The target is an aromatic ring hydroxylase from Archangiaceae, or possibly one domain of it: MSVRESIADLVARYAWAYDTRDWDALIACFTPDASLTLRVTGGDLVGPFRGHAEIMRLMRDSAAAQDDRRRHVCTNLVVDLSGPGAATARSYLTLISVRDGRLDVLSTGTYTDEVVQAGESWRLRSRHIELDLPSDGRRPR

The starting binder is an antibody Fv: VH: QVQLQESGPGLVAPSQSLSITCTVSGFSLSNYNVNWVRQPPGKGLEWLGMIKSSGKTYYNSALKSRLSISKDNSKSQVFLKMNSLHTDDTARYYCARFNFFMMRYWGQGTTLTVSS VL: DIVLTQSPASLSASVGETVTITCRASGNADNSVAWYQQKQGKSPQLLVYYANKLVDGVPSRFSGSGSGTQYSLKINSLQPEDFGSYYCQHRDGSSVTFGGGTKLEIK

Modelled complex:
Amino acid sequence: MSVRESIADLVARYAWAYDTRDWDALIACFTPDASLTLRVTGGDLVGPFRGHAEIMRLMRDSAAAQDDRRRHVCTNLVVDLSGPGAATARSYLTLISVRDGRLDVLSTGTYTDEVVQAGESWRLRSRHIELDLPSDGRRPR
Amino acid sequence: QVQLQESGPGLVAPSQSLSITCTVSGFSLSNYNVNWVRQPPGKGLEWLGMIKSSGKTYYNSALKSRLSISKDNSKSQVFLKMNSLHTDDTARYYCARFNFFMMRYWGQGTTLTVSS
Amino acid sequence: DIVLTQSPASLSASVGETVTITCRASGNADNSVAWYQQKQGKSPQLLVYYANKLVDGVPSRFSGSGSGTQYSLKINSLQPEDFGSYYCQHRDGSSVTFGGGTKLEIK
């Protein structure tokens, strides 16, 4: 599997893990010293959340506040190698929601990632989540 | 920028009902959750409840039977209604917006006095 | 529900002093603790979230710490604008709880 294919798989596994509440799989996407930041564009930067414990608390808190079935659809992956076993990855997020028989696009955004190789696998050393709209919102009708 | 502003009747008699309006600007109520918090004179902050962007509501369990939160997205307004007022309901009432999971933005508050 | 016990209820200090305000949770708050400042006649302002994360633009003389059931807000080298009331907060799913508050007064 190429480096790009492995990083694409990592980005996909993150989305699958969150959407299915597979917290063991989600934590495995991160290095032990990883950091996470997030922002709705134009607002305050939130974080950094450092290490597995802080990141997973954010993920569980976020999921507990959500009352819909979500799909984090990740596309437009660009991978730039930055050295042996290190890369940056950028991708688009389309956040889709199903609730009460209705499907809505809740938000769009970008992921900006620093990824590192750990043995045969790749993991997130950092992720910045930039949302165009808040992930808890419904699109105006 | 993001702004919230509360407006209400100021003075209300006991046993009557209260309606306070939070008017928002700089964001859409279809995208953000709004919370209500009150503060009696000289006392601390008390969370009353919230309305989520979806319209789903959550309330402080001690006050749940007397509270109702609703909104009108097209008017950018959130409404707090409270029935069976007591003098102990005298307080400054705030609305506040989450940024993710934090009460980042607050209104200036509006004072309600419950007095016969 | 977790109950927050904040201490002291009031505190007198001089400009330049360092003060610490504590917040004890009745159970493990799991670092889901925030701190707010409220100046007289004004709305509360968020200072710290997730126990130790400082909001952008808040002076670095403010810091939060703690874990489990014990949390603290420390203010180094007090400035005149720091006098007012302080509240800790815990959030659990869809409910919110505030501590009783600490009034910080100029000595």
């Amino acid at each position: 599997m190429s480096v790009r294919e492995s990083i694409a798989d990592l980005v996909a596994r993150y989305a699958w893990a969150y959407d299915t509440r597979d917290w063991d799989a989600l934590i495995a996407c991160f290095t032990p010293d990883a950091s996470l930041t997030l922002r709705v564009t134009g607002g305050d930067l939130v974080g950094p959340f450092r290490g597995h414990a802080e990141i997973m608390r954010l993920m569980r808190d976020s999921a507990a506040a959500q009352d819909d079935r979500r799909r984090h659809v990740c596309t437009n992956l660009v991978v730039d190698l930055s050295g042996p076993g290190a890369a940056t990855a950028r991708s688009y997020l389309t956040l889709i929601s199903v609730r009460d028989g209705r499907l809505d696009v809740l938000s769009t955004g970008t992921y900006t990632d620093e990824v590192v190789q750990a043995g045969e696998s790749w993991r997130l050393r950092s992720r910045h989540i930039e949302l165009d709209l808040p992930s808890d919102g419904r699109r105006p009708r | 920028q993001v702004q919230l502003q509360e407006s209400g009747p100021g003075l209300v008699a006991p046993s009557q009902s209260l309606s306070i309006t939070c008017t928002v600007s700089g964001f859409s109520l279809s995208n953000y959750n709004v919370n209500w918090v009150r503060q009696p004179p000289g006392k601390g902050l008390e969370w009353l409840g919230m309305i989520k962007s979806s319209g789903k509501t959550y309330y402080n369990s001690a006050l749940k039977s007397r509270l109702s939160i609703s909104k009108d997205n097209s008017k950018s307004q959130v409404f707090l209604k409270m029935n069976s007022l007591h003098t102990d309901d005298t307080a400054r009432y705030y609305c506040a917006r989450f940024n993710f999971f934090m009460m980042r933005y607050w209104g200036q508050g509006t004072t309600l006095t419950v007095s016969s | 529900d977790i109950v927050l016990t904040q201490s002291p209820a009031s505190l007198s200090a001089s400009v330049g002093e360092t003060v610490t305000i504590t917040c004890r949770a009745s159970g493990n708050a799991d670092n889901s603790v925030a701190w707010y400042q409220q100046k007289q006649g004004k709305s509360p302002q968020l200072l710290v979230y997730y126990a130790n994360k400082l909001v952008d633009g808040v002076p670095s003389r403010f810091s939060g710490s703690g874990s489990g059931t014990q949390y603290s807000l420390k203010i180094n080298s007090l400035q005149p604008e720091d006098f007012g009331s302080y509240y800790c907060q815990h959030r659990d799913g869809s409910s919110v709880t505030f501590g009783g508050g600490t009034k910080l007064e100029i000595k």

Heavy and light chain residues carry the prefixes H: and L: and are numbered sequentially along each chain. Target residues have no prefix. All structures and binding outcomes here are computed predictions, with no assay behind them.

The site combines strand residues L38 to V40 and L131, a loop from G43 to F49, a helical stretch from E54 to A65 followed by D67, and a loop from L133 to R138. At the start, H:F100 and H:F101 rest on hydrophobic side chains around V46, H:N31 and H:Y32 touch P134, and H:R104 pairs with D44. The light chain meets the V46 to F49 segment and the helix, with salt bridges from L:D30 to R57 and L:K53 to E54. Each mutant is built on the best design so far and compared with it.

## Mutant 1

H:N31W, in CDR-H1, leaves the score about level. Asparagine touches P134, while tryptophan also reaches L133. The extra hydrophobic contact brings no evident benefit, and the starting design stays in place.

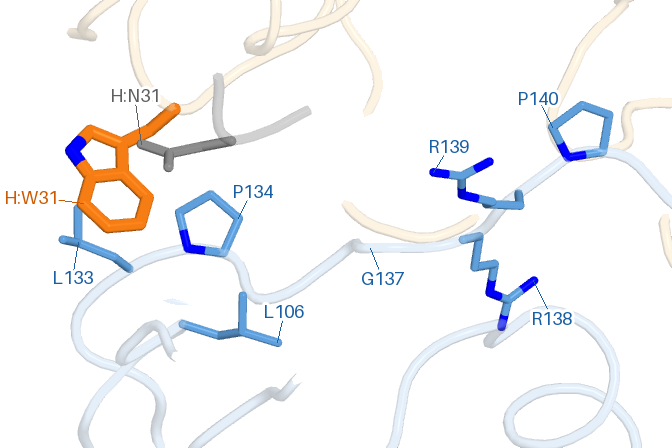
H:N31W near L133 and P134, with the old side chain in gray, the new one in orange and target residues in blue. Each close-up shows one of several predicted models, with close polar atoms joined by dashes; the text goes by what most predictions agree on, which may be fewer bonds.

## Mutant 2

With H:N31L, H:K56R and L:S94N, the design is expected to be a stronger binder. Leucine offers a nonpolar surface to both L133 and P134. Two positions that had no steady contact also engage: H:R56 in CDR-H2 forms salt bridges with D67 and D100, and L:N94 in CDR-L3 rests on A65 and hydrogen bonds to its backbone. Elsewhere, H:N33 gains a hydrogen bond to D136 and L:D30 a salt bridge to R60, though H:F100 leaves L131. The credit cannot be divided here, and all three replacements are carried forward.

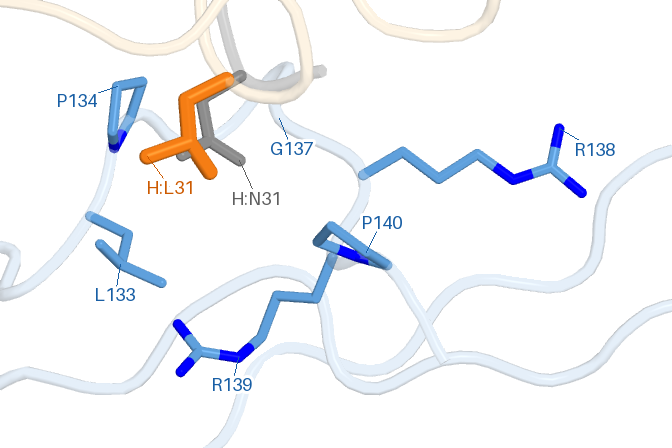
H:N31L beside L133 and P134.

## Mutant 3

H:N99Y, in CDR-H3, is superior by the score. Asparagine only grazes D44. Tyrosine lies against V40, G43, D44 and V46 and hydrogen bonds to the backbone of V40 and D44, while H:F100 regains L131. A ring with a polar tip seems well matched to a loop offering both nonpolar surface and free backbone groups. This becomes the best design so far.

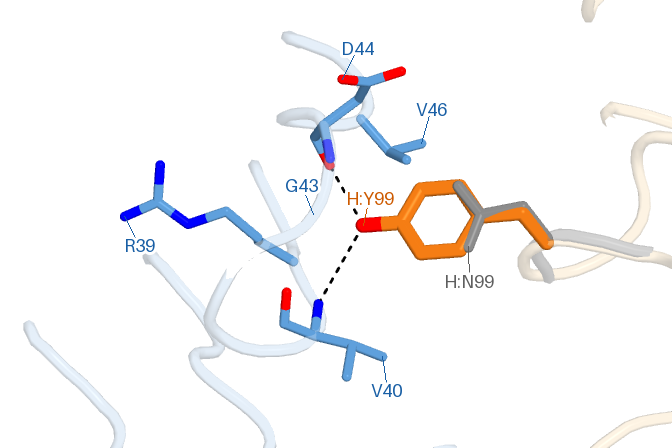
H:N99Y with V40, G43, D44 and V46.

## Mutant 4

Combining H:F100V, L:D56V and L:R91A gives what is expected to be a much weaker binder. Phenylalanine spans L38, R39, V40, V46 and L131, a patch that the short valine scarcely reaches, and neighboring H:Y99 loses its bond to V40. Alanine in CDR-L3 gives up the salt bridge from L:R91 to D61. Removing L:D56 from CDR-L2 ends a like-charge approach to D44, but any relief is apparently outweighed. The mutant is dropped.

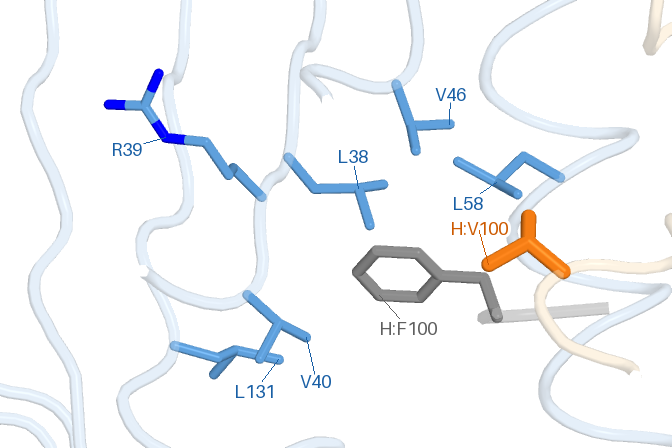
H:F100V facing L38, V40, V46 and L131.

## Mutant 5

H:Y32H, H:S53V, L:R91N and L:G93D together are far inferior by the score. Histidine keeps little of tyrosine's contact with P134. Valine in CDR-H2 touches P134 but cannot keep serine's hydrogen bond to the D136 backbone. L:N91 loses the D61 salt bridge, and L:D93 meets R138, whereas glycine lay loosely by A64 and A65. The whole pose shifts, making blame hard to place, and nothing is kept.

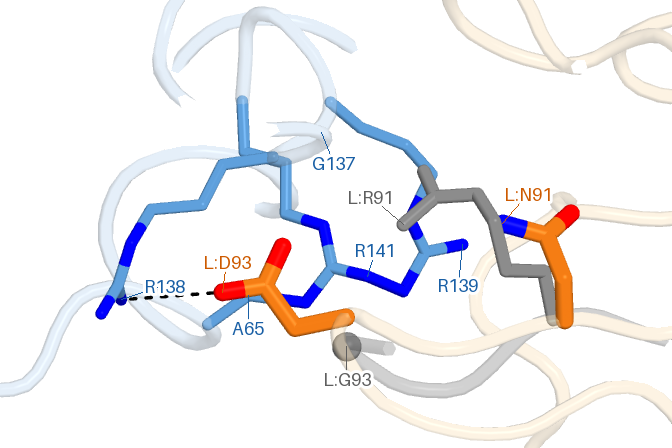
L:G93D and L:R91N near A65 and R138, with the old binder laid onto the new pose.

## Mutant 6

The set H:K52Q, H:F100I, H:M102F and L:R91N is expected to bind much more weakly. Isoleucine retains only L38 from the patch under H:F100, so hydrophobic character alone may not be enough there. Glutamine in CDR-H2 loses lysine's hydrogen bond to the A65 backbone, H:F102 finds no steady partner where methionine brushed V46, and the L:R91 salt bridge disappears again. All four are discarded.

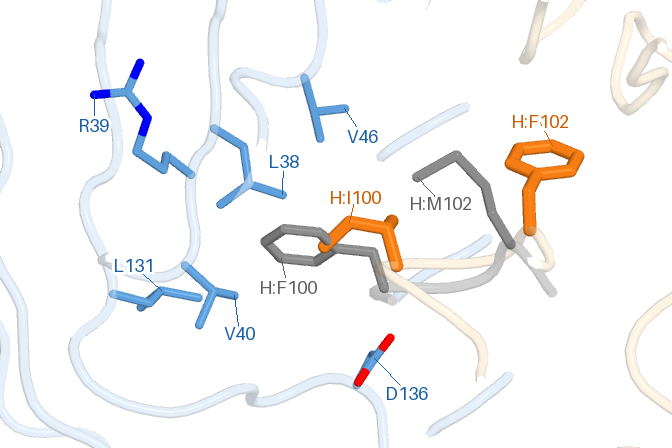
H:F100I and H:M102F near L38, V40 and V46.

## Mutant 7

With H:S53A, H:F100K, H:F101V and L:S32V, the score falls sharply. Lysine leaves the strand patch for L58 and a hydrogen bond to S62, and H:Y99 again loses its bond to V40. H:V101 makes no steady contact where phenylalanine touched S62. H:A53 trades the D136 backbone bond for contact with G137, and L:V32 in CDR-L1 moves against D61. The vacated hydrophobic patch is a plausible cause, though it is not isolated. The best design so far stands.

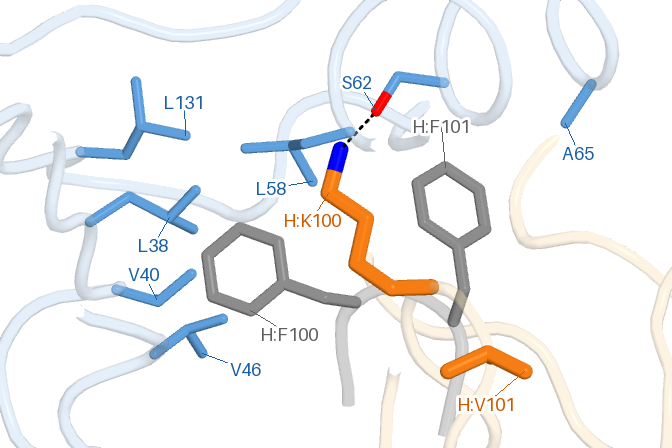
H:F100K and H:F101V among L38, V46, L58 and S62.

## Mutant 8

H:N33S, H:Y99H and L:G93S yield a design that is markedly inferior by the score. The shorter serine in CDR-H1 loses the hydrogen bond to D136. Histidine touches V40 and P134 but makes neither of tyrosine's backbone bonds, and L:S93 has no steady partner. The pose shifts and CDR-H2 loses bonds to A65 and D136, suggesting that these polar contacts depend on one another. None of the replacements is kept.

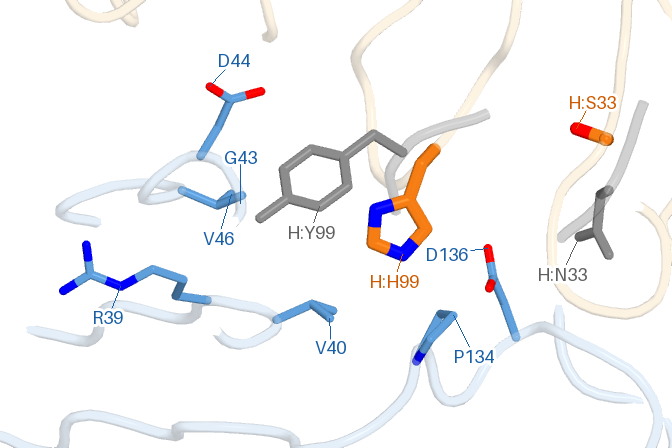
H:Y99H and H:N33S with V40, D44, P134 and D136.

## Mutant 9

A design carrying H:S30T, H:L31Y, H:Y99H and L:N31G is expected to be a weaker binder. H:Y31 covers L133 and P134 as leucine does, but threonine next to it loses serine's backbone bond to R138 and contact with P140. H:H99 keeps the bond to D44 without tyrosine's close fit along the loop. Glycine in CDR-L1 largely withdraws from R57, and L:D30 loses its salt bridge to that residue. The mutant is set aside.

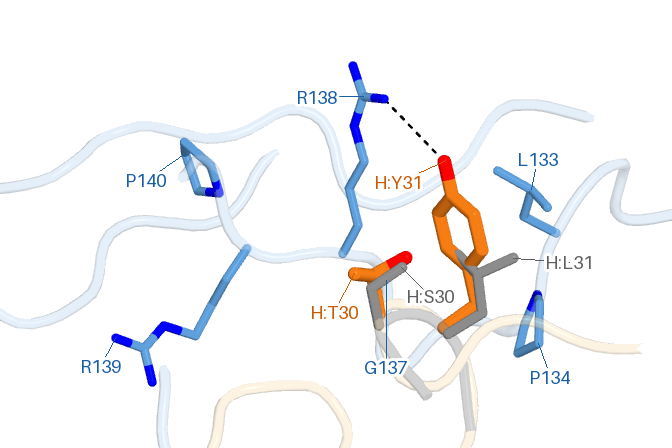
H:L31Y and H:S30T beside L133, P134 and R138.

## Mutant 10

H:S54P, H:Y58L and H:M102I come out inferior by the score. Proline makes closer contact with R138 than serine does, and isoleucine with V46 than methionine does. However, leucine in CDR-H2 cannot supply tyrosine's hydrogen bond to D67, and H:R56 no longer lies against that aspartate. A looser hold on D67, or proline's constraint on the loop, may explain the decline. The replacements are not retained.

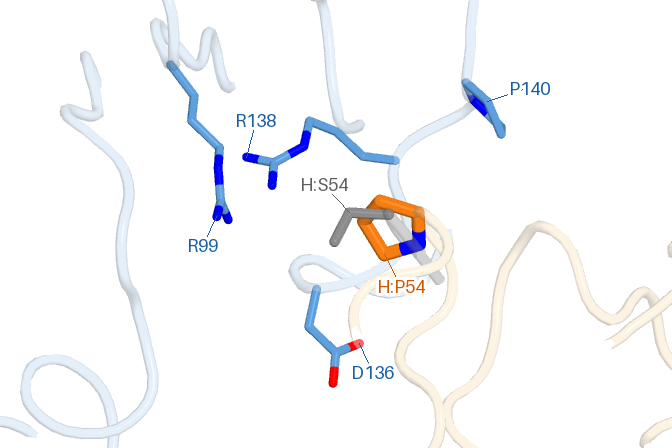
H:S54P near R99 and R138.

## Mutant 11

Introducing H:L31R, H:S54A, H:Y99D and H:F100W gives a predicted weaker binder. Arginine keeps L133 and P134 and adds a bond to the L106 backbone, while alanine settles against R138. In CDR-H3, aspartate loses every steady contact that tyrosine makes, perhaps because it is short and shares the charge of D44. Tryptophan holds L38 and L131 but not R39, V40 or V46. The CDR-H3 losses seem to dominate, and the mutant is dropped.

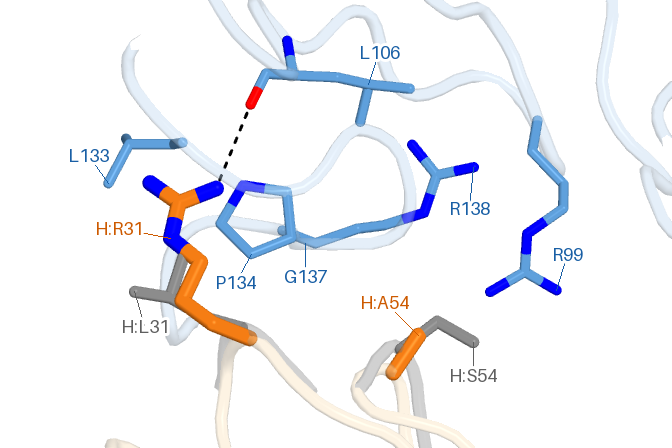
H:L31R and H:S54A with L106, L133, P134 and R138.

## Mutant 12

H:Y99F alone is inferior by the score. Removing the hydroxyl eliminates the hydrogen bonds to V40 and D44, and the ring now touches V40 and P134. H:F100 also slides from R39 and V40 toward F49 and L58. This single replacement shows that the hydroxyl matters to the prediction, probably by holding the ring and its neighbor in position. Tyrosine stays.

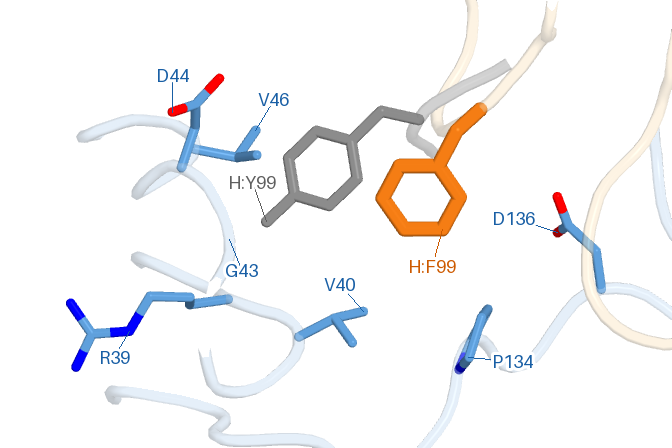
H:Y99F near V40, D44 and P134.

## Mutant 13

The combination of H:Y32F, H:S53N, L:Y49F and L:R91W is expected to be a far weaker binder. The original residues touch P134, bond to the D136 and G47 backbones, and pair with D61, respectively. Framework residue L:Y49 also rests on V46. The mutant has no reliably predicted binding arrangement, so its contacts cannot explain the result. It is discarded.

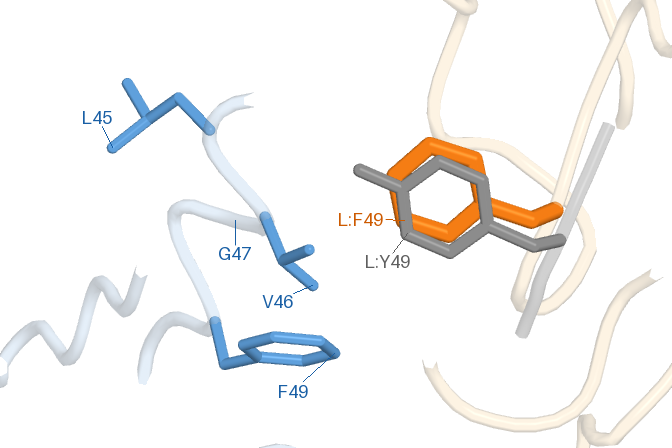
L:Y49F with V46 and G47.

## Mutant 14

Reverting one position with H:R56K makes no clear difference to the score. Arginine forms salt bridges with D67 and D100 but also sits near the like-charged R99, whereas lysine only skims D67. Those bridges seem to add little overall, which points toward H:N31L, L:S94N or both for the gain in mutant 2. Arginine remains in the best design so far.

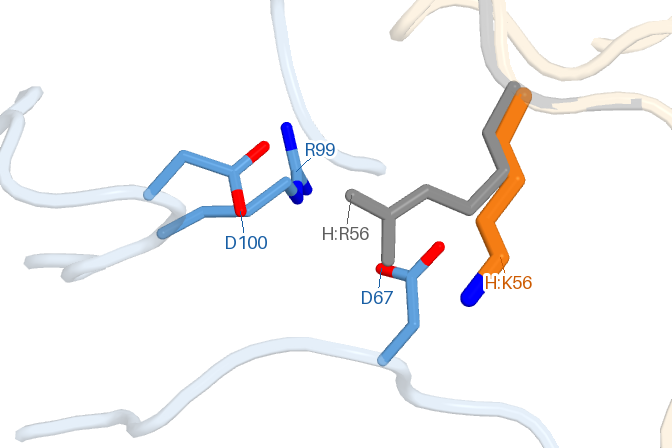
H:R56K near D67, R99 and D100.

## Mutant 15

With H:S30T, H:R56K and H:Y99H, a weaker binder is expected. Threonine again loses the backbone bond to R138, while lysine keeps a salt bridge to D67. Histidine touches only P134, leaving the V40 to V46 loop, and H:F100 loses L131. Since H:R56K is neutral alone, suspicion falls on the other two, especially the loss of tyrosine. Nothing is carried forward.

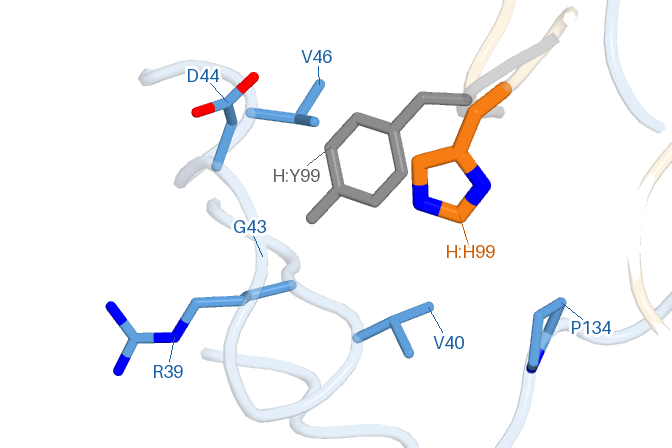
H:Y99H with V40, D44, V46 and P134.

## Mutant 16

H:S30T, H:S53A, H:F101L and L:N31G together are superior by the score. H:L101 lies against D61, where phenylalanine touched S62, and H:A53 exchanges the D136 backbone bond for contact with G137. Threonine and glycine loosen contacts with R138 and R57, while H:R56 no longer sits close to R99. These contacts do not clearly explain the gain, but all four replacements enter the best design so far. H:S30T and L:N31G are evidently tolerated here, which strengthens the case against H:Y99H in mutants 9 and 15.

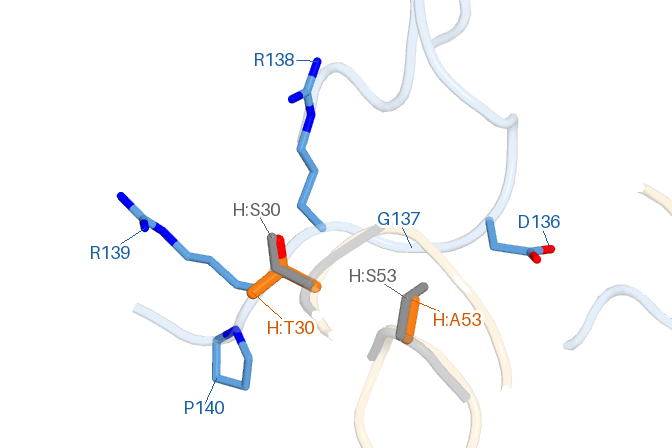
H:S30T and H:S53A beside D136, G137 and R138.

## Mutant 17

After L:Y50E, in CDR-L2, predicted binding is essentially unchanged. Tyrosine lies against F49, R57, L58 and D61 and hydrogen bonds to D61. Glutamate keeps F49 and gains a salt bridge and a backbone hydrogen bond with R57, but brings negative charge near D61, and L:D30 loses its backbone bond to R57. The gains and losses appear to cancel, and tyrosine is retained.

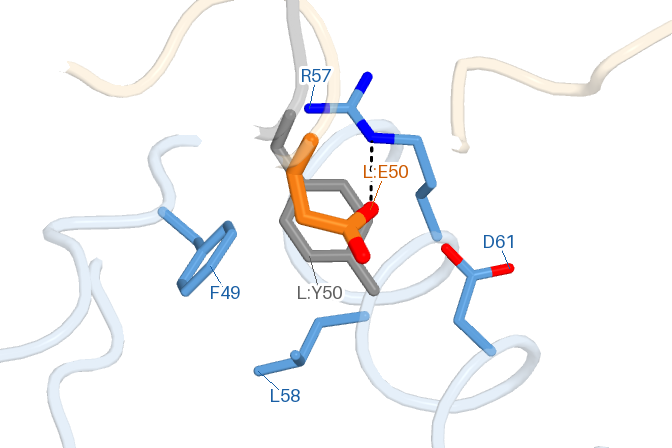
L:Y50E among F49, R57, L58 and D61.

## The final design

The best design overall is mutant 16: VH: QVQLQESGPGLVAPSQSLSITCTVSGFSLTLYNVNWVRQPPGKGLEWLGMIKASGRTYYNSALKSRLSISKDNSKSQVFLKMNSLHTDDTARYYCARFYFLMMRYWGQGTTLTVSS VL: DIVLTQSPASLSASVGETVTITCRASGNADGSVAWYQQKQGKSPQLLVYYANKLVDGVPSRFSGSGSGTQYSLKINSLQPEDFGSYYCQHRDGNSVTFGGGTKLEIK

It carries H:S30T, H:N31L, H:S53A, H:K56R, H:N99Y, H:F101L, L:N31G and L:S94N. It is expected to be a much stronger binder than the start, and its interface is predicted with confidence.

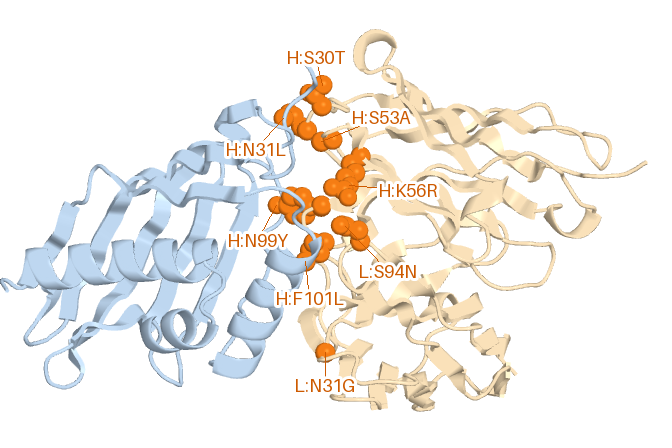
The final complex, with the target in pale blue, the binder in pale orange and side chains that differ from the start as orange spheres.

## What the target wants

The predictions favor an aromatic pair in CDR-H3. Tyrosine at H:99 has the firmest support, with its ring along the V40 to V46 loop and its hydroxyl available to the backbone. Phenylalanine at H:100 covers L38, R39, V40, V46 and L131. Every mutant replacing it fares worse, although each carries other replacements too.

Around this core, the favored design places leucine at H:31 and tyrosine at H:32 against L133 and P134. Polar side chains hold the edges: H:N33 at D136, H:K52 and L:N94 at the A65 backbone, H:Y58 at D67, and L:Y49 at the G47 backbone. Complementary charges pair H:R104 with D44, L:D30 with R57 and R60, and L:K53 with E54. Most of these are not tested individually. There is latitude at H:56, which accepts arginine or lysine, and at L:50, which accepts tyrosine or glutamate.

The predictions argue against phenylalanine at H:99 and, less directly, against histidine or aspartate there and smaller or charged residues at H:100. Replacing L:R91 also calls for caution, since every combination that does so fares far worse, even though its salt bridge to D61 is not among the final design's steady contacts. Added bulk or an extra salt bridge does not by itself improve predicted binding.